# A nanobody against an Activator of Hsp90 ATPase homologue

The target was the Activator of Hsp90 ATPase homologue 1/2-like C-terminal domain-containing protein from the Terrabacteria group.

Target sequence: MEESLDLGEMSFERVFNAPRDVVFRCMTTPADLCHFWGPAGVSAPIEKMKIELRPGGAFETVMINDATGEEYPSIGEVLEVSEPTRLVCGEKVSDDPTQPAMTTAIDFYDLGDGTTRTVTVQSNVPAMYRSPEARAGMESSFEEFDRYLASLV

Starting nanobody, numbered sequentially: QVQLVESGGGSVQAGGSLRLSCAASGYTLSFFLVAWFRQAPGKGDERVAVINTGDGSSNYADSVKGRFTISQDNAKNTVYLQMNSLKPEDTALYYCASGFVYFPSPTPINWGQGTQVTVSS

The two are predicted to dock like this:
Amino acid sequence: MEESLDLGEMSFERVFNAPRDVVFRCMTTPADLCHFWGPAGVSAPIEKMKIELRPGGAFETVMINDATGEEYPSIGEVLEVSEPTRLVCGEKVSDDPTQPAMTTAIDFYDLGDGTTRTVTVQSNVPAMYRSPEARAGMESSFEEFDRYLASLV
Amino acid sequence: QVQLVESGGGSVQAGGSLRLSCAASGYTLSFFLVAWFRQAPGKGDERVAVINTGDGSSNYADSVKGRFTISQDNAKNTVYLQMNSLKPEDTALYYCASGFVYFPSPTPINWGQGTQVTVSS
């Protein structure tokens, strides 16, 4: 049953305690991503990542459930990139070929004090992912990134 | 093979109750949202309830709030929808879906096939 086309938009805003070029690099570099990509109990091995920062390039990762070994692949495509200010990726989240890709657009703003404001807009978001419970899951991912950024010296 | 399988549908008179089950096989629901949807004849899909299987938090559509309860049994890898005080307008194909959400991209959604609920006057 993949006939629901109740697609919508979600947005998130967050200030990260790091310079803009660092925030952008960490979100786009496998050597950084592998340290924070996924919640506690999930790992994202660097050898399973493929990131090509150009329009049409891959943005692919695999998250692994540490307890069970279950794999959760994400097969993304870079749609736009303007380093270090903007990244747009798309991903098919349905087997229905008529359903448009879900897109995630991130704008990075230098606040001038060593911090970065990001504005994230997701489009073509299925209704399942447009709930307070889904928002909390996404926001917990930002908390993992905060911890990683704090660990950098 | 990953699957979600619904059961517990059927026919009931108005005011009655049914309990639907959504059982996952081939994967563990420990990092997933699970939602119940319904599709009534001539209407679009409606998300009636959602649960986060990690922390047990849940939400309901206004149309079912106070009458439906979503719950989980992680030992059985199953999510339930208890439907009380059923009305003829609750007649629909009920189906479940699972997915989890990570910044920036969520995993693909897994969909069940559905179970029919028919509520007669």

All structures and outcomes here came from computational prediction, and none was confirmed by experiment.

## CDR1 and the first half of CDR3

The first variant put leucine in place of the binder's Val101, which touched target Tyr129 and Met138, and glutamine in place of Tyr102, which lay against target Gly38, Pro39 and Met63. The pair was predicted to be neutral and was not kept. Gln102 retained only Met63, while Leu101 reached target Ala134, Gly137 and Met138, perhaps compensating.

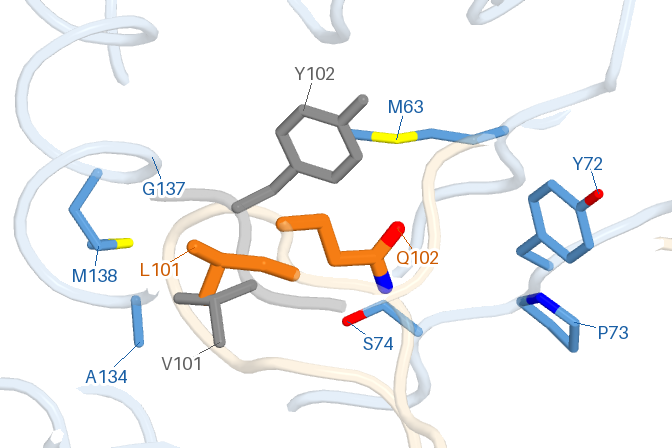
Leu101 and Gln102 near target Met63, Ala134 and Met138, with old side chains gray, new ones orange and target residues blue. Dashes in these pictures mark polar contacts in a single prediction; the description keeps to bonds found in a majority of the models.

In CDR1, glutamine replaced Tyr27, which grazed target Glu70, and tyrosine replaced Thr28, which hydrogen-bonded to it. The predicted effect was neutral, so the starting design stood. Tyr28 found no lasting partner, but the binder's Val2 backbone bonded to Glu70 instead, suggesting an adaptable edge.

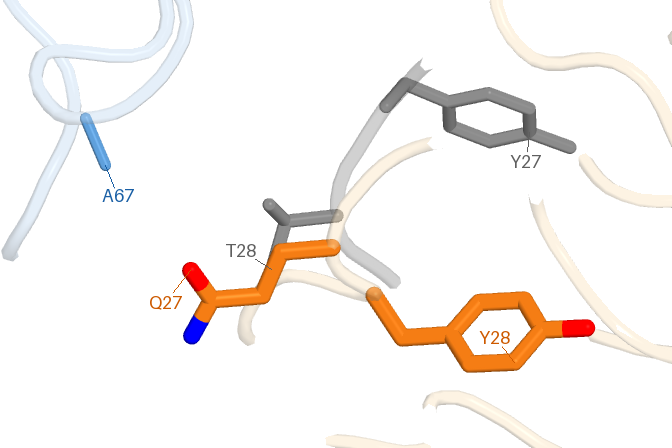
Gln27 and Tyr28 with target Ala67, the old binder laid onto the new pose.

Next came tryptophan in place of Ala35, which touched target Met128, and leucine in place of Phe100, which touched target Met63 and Tyr72. This was predicted to be deleterious and was dropped. Trp35 added target Tyr129, but Leu100 lost Met63, and the binder's Ile109 lost its backbone bond to target Val93. The bulky indole may have displaced the loop.

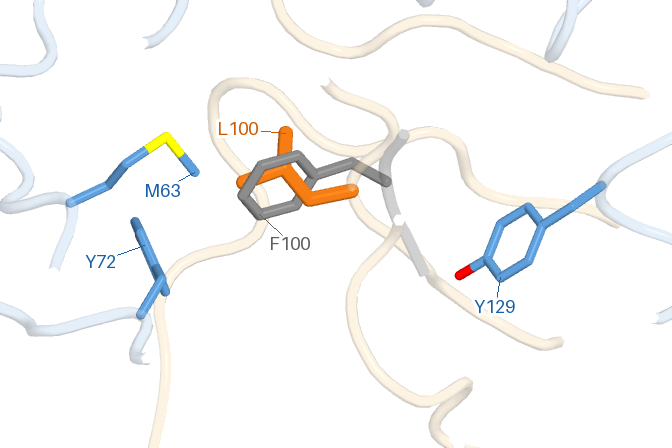
Leucine in place of Phe100, with target Met63, Tyr72 and Tyr129.

Tryptophan in place of Tyr102, the residue against target Gly38, Pro39 and Met63, came with proline in place of Phe103, which reached target Met27, Met138 and Phe142. The prediction was beneficial, and this became the best design so far. Trp102 added target Trp37, Ser141 and Glu144, while Pro103 settled against the target helix at Ala134, Gly137 and Met138. A broader ring and a stiffer turn may both have helped.

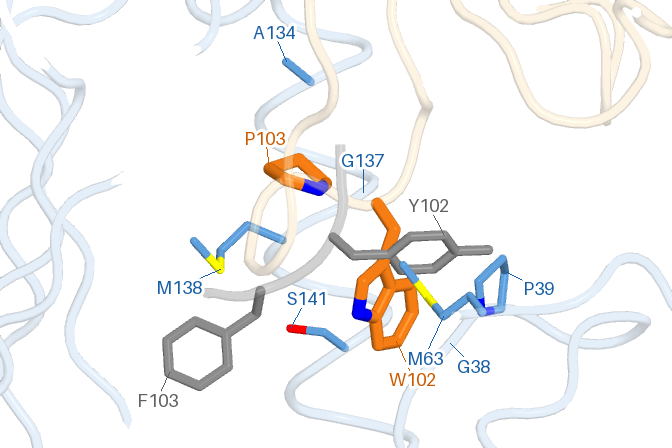
Trp102 and Pro103 with target Pro39, Met63, Met138 and Ser141.

On that background, phenylalanine replaced the new Trp102, and arginine replaced Pro108, which only brushed target Lys92 and Val93. Also predicted to be beneficial, both were carried forward. Phe102 kept the tryptophan's partners except Glu144. Arg108 lay along target Val93 and Ser94 and formed a salt bridge with Asp95, a plausible but unisolated source of the gain.

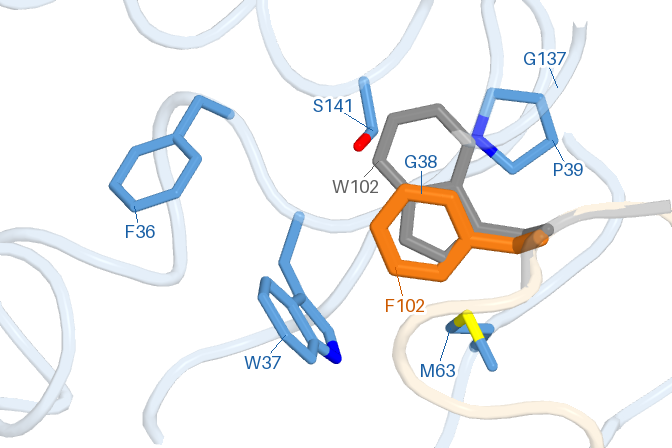
Phenylalanine in place of Trp102, with target Trp37, Pro39, Met63 and Ser141.

Serine then replaced Thr28, the partner of target Glu70, and methionine replaced Phe100, which now spanned target Pro39, Met63 and Tyr72. The variant was predicted to be deleterious and was set aside. Ser28 held Glu70 only through its backbone, and Met100 lost Pro39 and Met63 in this model, so poorer hydrophobic coverage may have contributed.

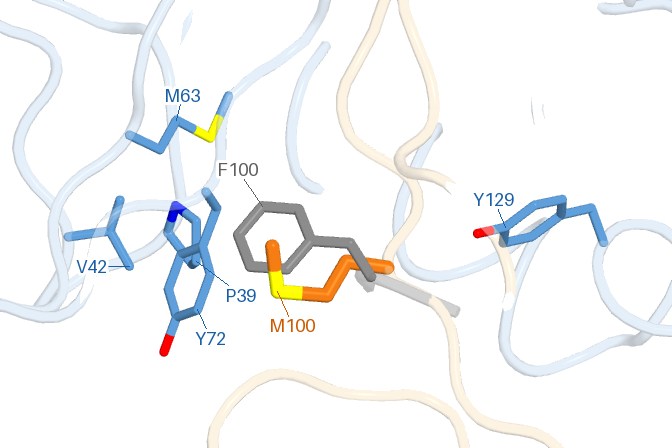
Methionine in place of Phe100, with target Pro39, Met63 and Tyr72.

## The CDR3 turn and its return strand

Serine in place of Thr28 was tried again, with glycine in place of Thr107, which rested on target Ser74. This combination was predicted to be neutral and was not retained. Ser28 almost let go of target Glu70, while the Gly107 backbone bonded to target Glu91, possibly an even trade.

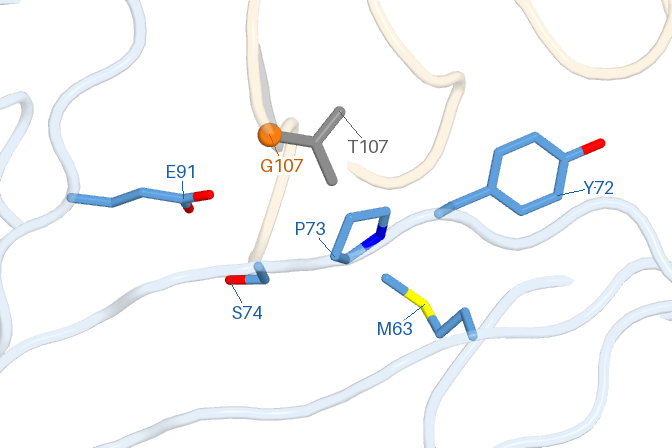
Glycine in place of Thr107, with target Ser74 and Glu91.

Phenylalanine returned in place of Pro103, which sat on the target helix and bonded through its backbone to target Gln122. Proline also replaced Ile109, which paired backbones with target Val93 and touched Pro126, Met128 and Tyr129. The predicted effect was strongly deleterious, and both were discarded. Phe103 regained its earlier partners but lost Gln122. Pro109 lost Val93 and Pro126, and since proline has no amide hydrogen to donate, broken backbone pairing was a likely cost.

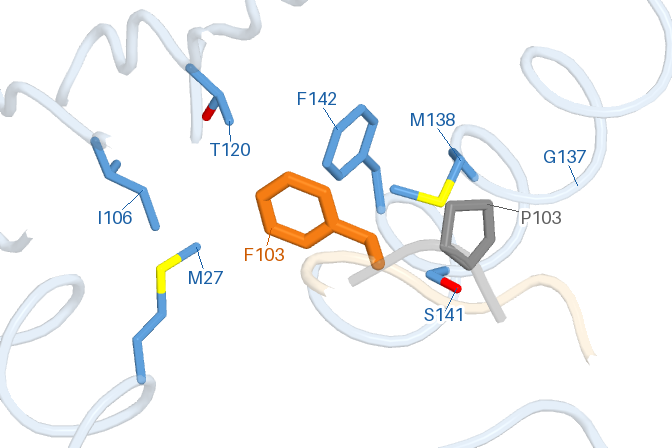
Phenylalanine in place of Pro103, with target Met27, Met138 and Phe142.

Arginine replaced Ser98, which skimmed target Met128, and serine replaced Pro106, which nestled among target Val93, Met102 and Tyr129. Predicted to be deleterious, the pair went no further. Arg98 formed a salt bridge with target Glu70 and Ser106 bonded to target Glu91, but these polar gains apparently did not repay the loss of proline's packing or rigidity.

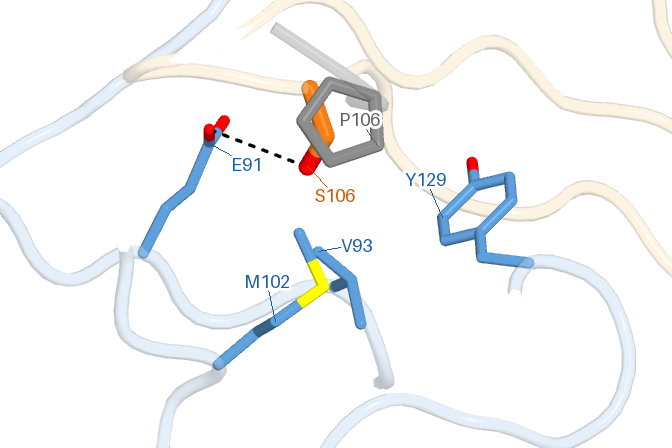
Serine in place of Pro106, with target Glu91, Val93, Met102 and Tyr129.

Another variant had isoleucine in place of Phe100, over target Pro39, Met63 and Tyr72, and phenylalanine in place of Ile109, beside target Val93. It was predicted to be strongly deleterious and was rejected. Ile100 lost Pro39 and Met63, and Phe109 lost Val93 and target Pro126. Both remained hydrophobic, so shape probably mattered.

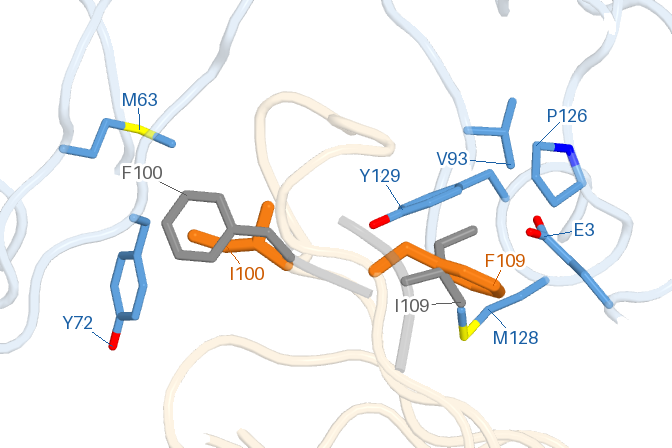
Ile100 and Phe109 with target Met63, Tyr72, Val93 and Met128.

Tyrosine in place of Pro106, against target Val93, Met102 and Tyr129, accompanied lysine in place of Thr107, against target Ser74. The prediction was deleterious, leaving the best design so far unchanged. Lys107 reached target Tyr72, but Tyr106 traded the proline's contacts for a backbone bond to target Glu91. The large ring may not have fitted that recess.

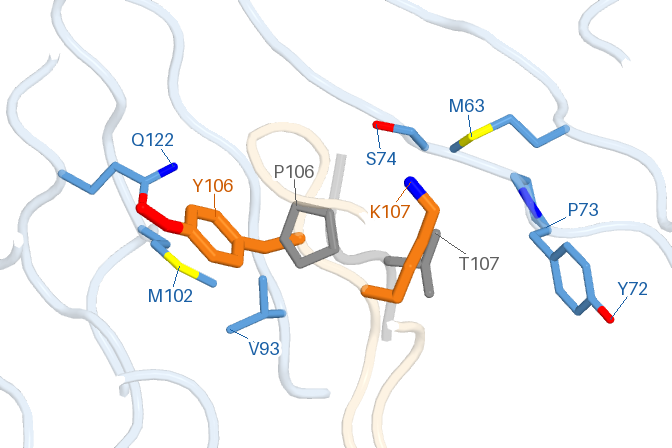
Tyr106 and Lys107 with target Tyr72, Ser74, Val93 and Met102.

Arginine then replaced Ser105, which touched target Trp37 and bonded to Ser74, while threonine replaced Ile109, the partner of target Val93. This was predicted to be strongly deleterious and was not kept. Although Arg105 formed a salt bridge with target Glu91, Thr109 lost Val93 and made only glancing contact with target Met128 and Tyr129. A small polar residue probably covered that hydrophobic patch poorly.

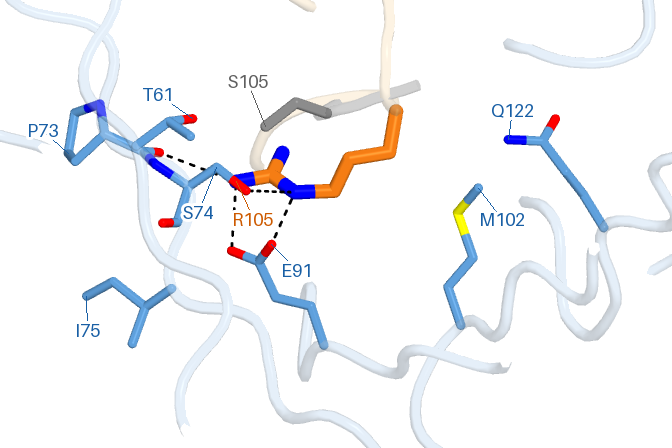
Arginine in place of Ser105, with target Ser74 and Glu91.

## CDR3 around target Pro39, Met63 and Glu91

Leucine replaced Phe100 and histidine replaced Phe102, whose rings had both touched target Pro39 and Met63. The pair was predicted to be deleterious and was dropped. Neither new residue reached Pro39, and His102 also lost target Gly38 and Ser141. Smaller side chains, one of them polar, seemed to leave this surface underfilled.

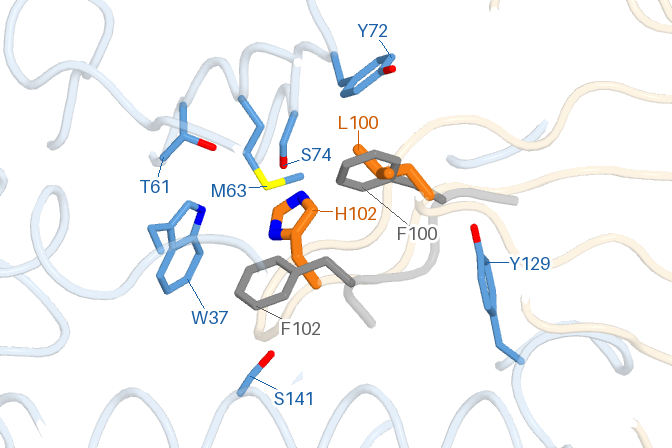
Leu100 and His102 with target Trp37, Met63, Tyr72 and Ser141.

Methionine in place of Phe100, over target Pro39, Met63 and Tyr72, was next combined with glycine in place of Thr107, beside target Ser74. Together they were predicted to be beneficial, giving a new best design so far. This time Met100 kept all the phenylalanine's partners, and the binder's Gly107 backbone and Ser105 bonded to target Glu91. Neither replacement had helped alongside Ser28, so the benefit may have depended on keeping Thr28, or on glycine letting the loop seat methionine better.

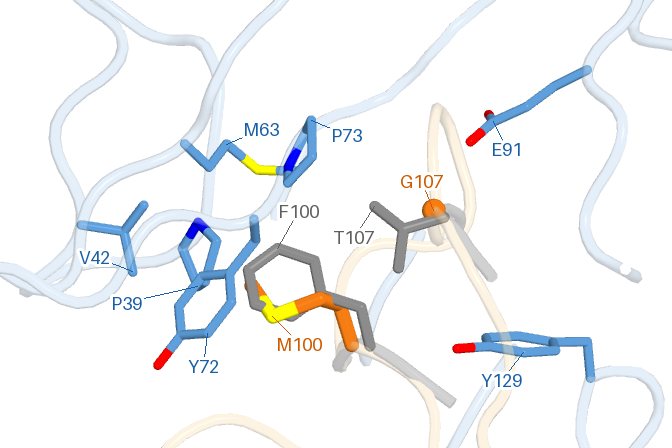
Met100 and Gly107 with target Pro39, Met63, Tyr72 and Glu91.

Tyrosine was put in place of Phe102, which spanned target Trp37, Gly38, Pro39, Met63 and Ser141, and arginine in place of Pro106, which touched target Met102 and Tyr129. The predicted result was strongly deleterious, and neither was adopted. Tyr102 retained only Pro39 and picked up target Ser140. Arg106 kept the proline's partners, yet the binder's Pro103 lost its bond to target Gln122. The added hydroxyl or the lost rigidity may have shifted the loop.

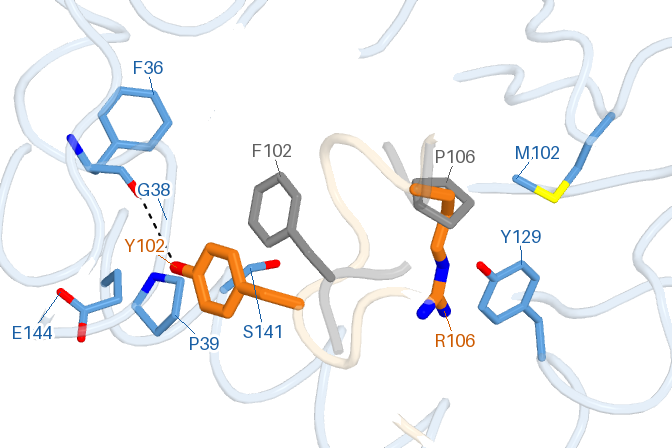
Tyr102 and Arg106 with target Pro39, Met102, Tyr129 and Ser141.

## What this target wants from a binder

The best design overall carried Met100, Phe102, Pro103, Gly107 and Arg108. Its modelled interface was confident and was predicted to be far better than the starting one.

Final sequence: QVQLVESGGGSVQAGGSLRLSCAASGYTLSFFLVAWFRQAPGKGDERVAVINTGDGSSNYADSVKGRFTISQDNAKNTVYLQMNSLKPEDTALYYCASGMVFPPSPGRINWGQGTQVTVSS

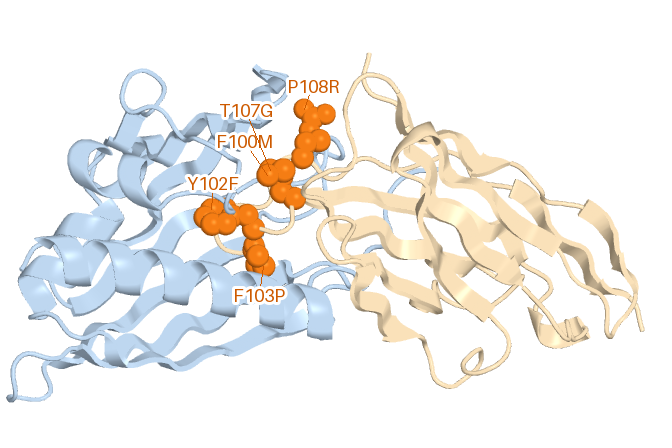
The final complex, with the target pale blue, the binder pale orange and side chains that differ from the start as orange spheres.

The predictions favored a CDR3 that covered the target's hydrophobic surface closely, although paired replacements left individual contributions uncertain. At binder position 100, they favored phenylalanine or, alongside Gly107, methionine over target Pro39, Met63 and Tyr72. Position 102 suited phenylalanine or tryptophan against target Trp37 through Pro39, and position 103 suited proline against the helix bearing target Met138. The binder's Pro106 and Ile109 looked most worth preserving: every variant replacing either fared worse, and sharply so for Ile109, with its backbone pairing to target Val93.

Around this core, the favored polar contacts were binder Thr28 with target Glu70, Ser105 and Gly107 with target Glu91, and Arg108 with target Asp95. The predictions argued against leucine or isoleucine at binder position 100, histidine at 102, and salt bridges gained while giving up hydrophobic fit.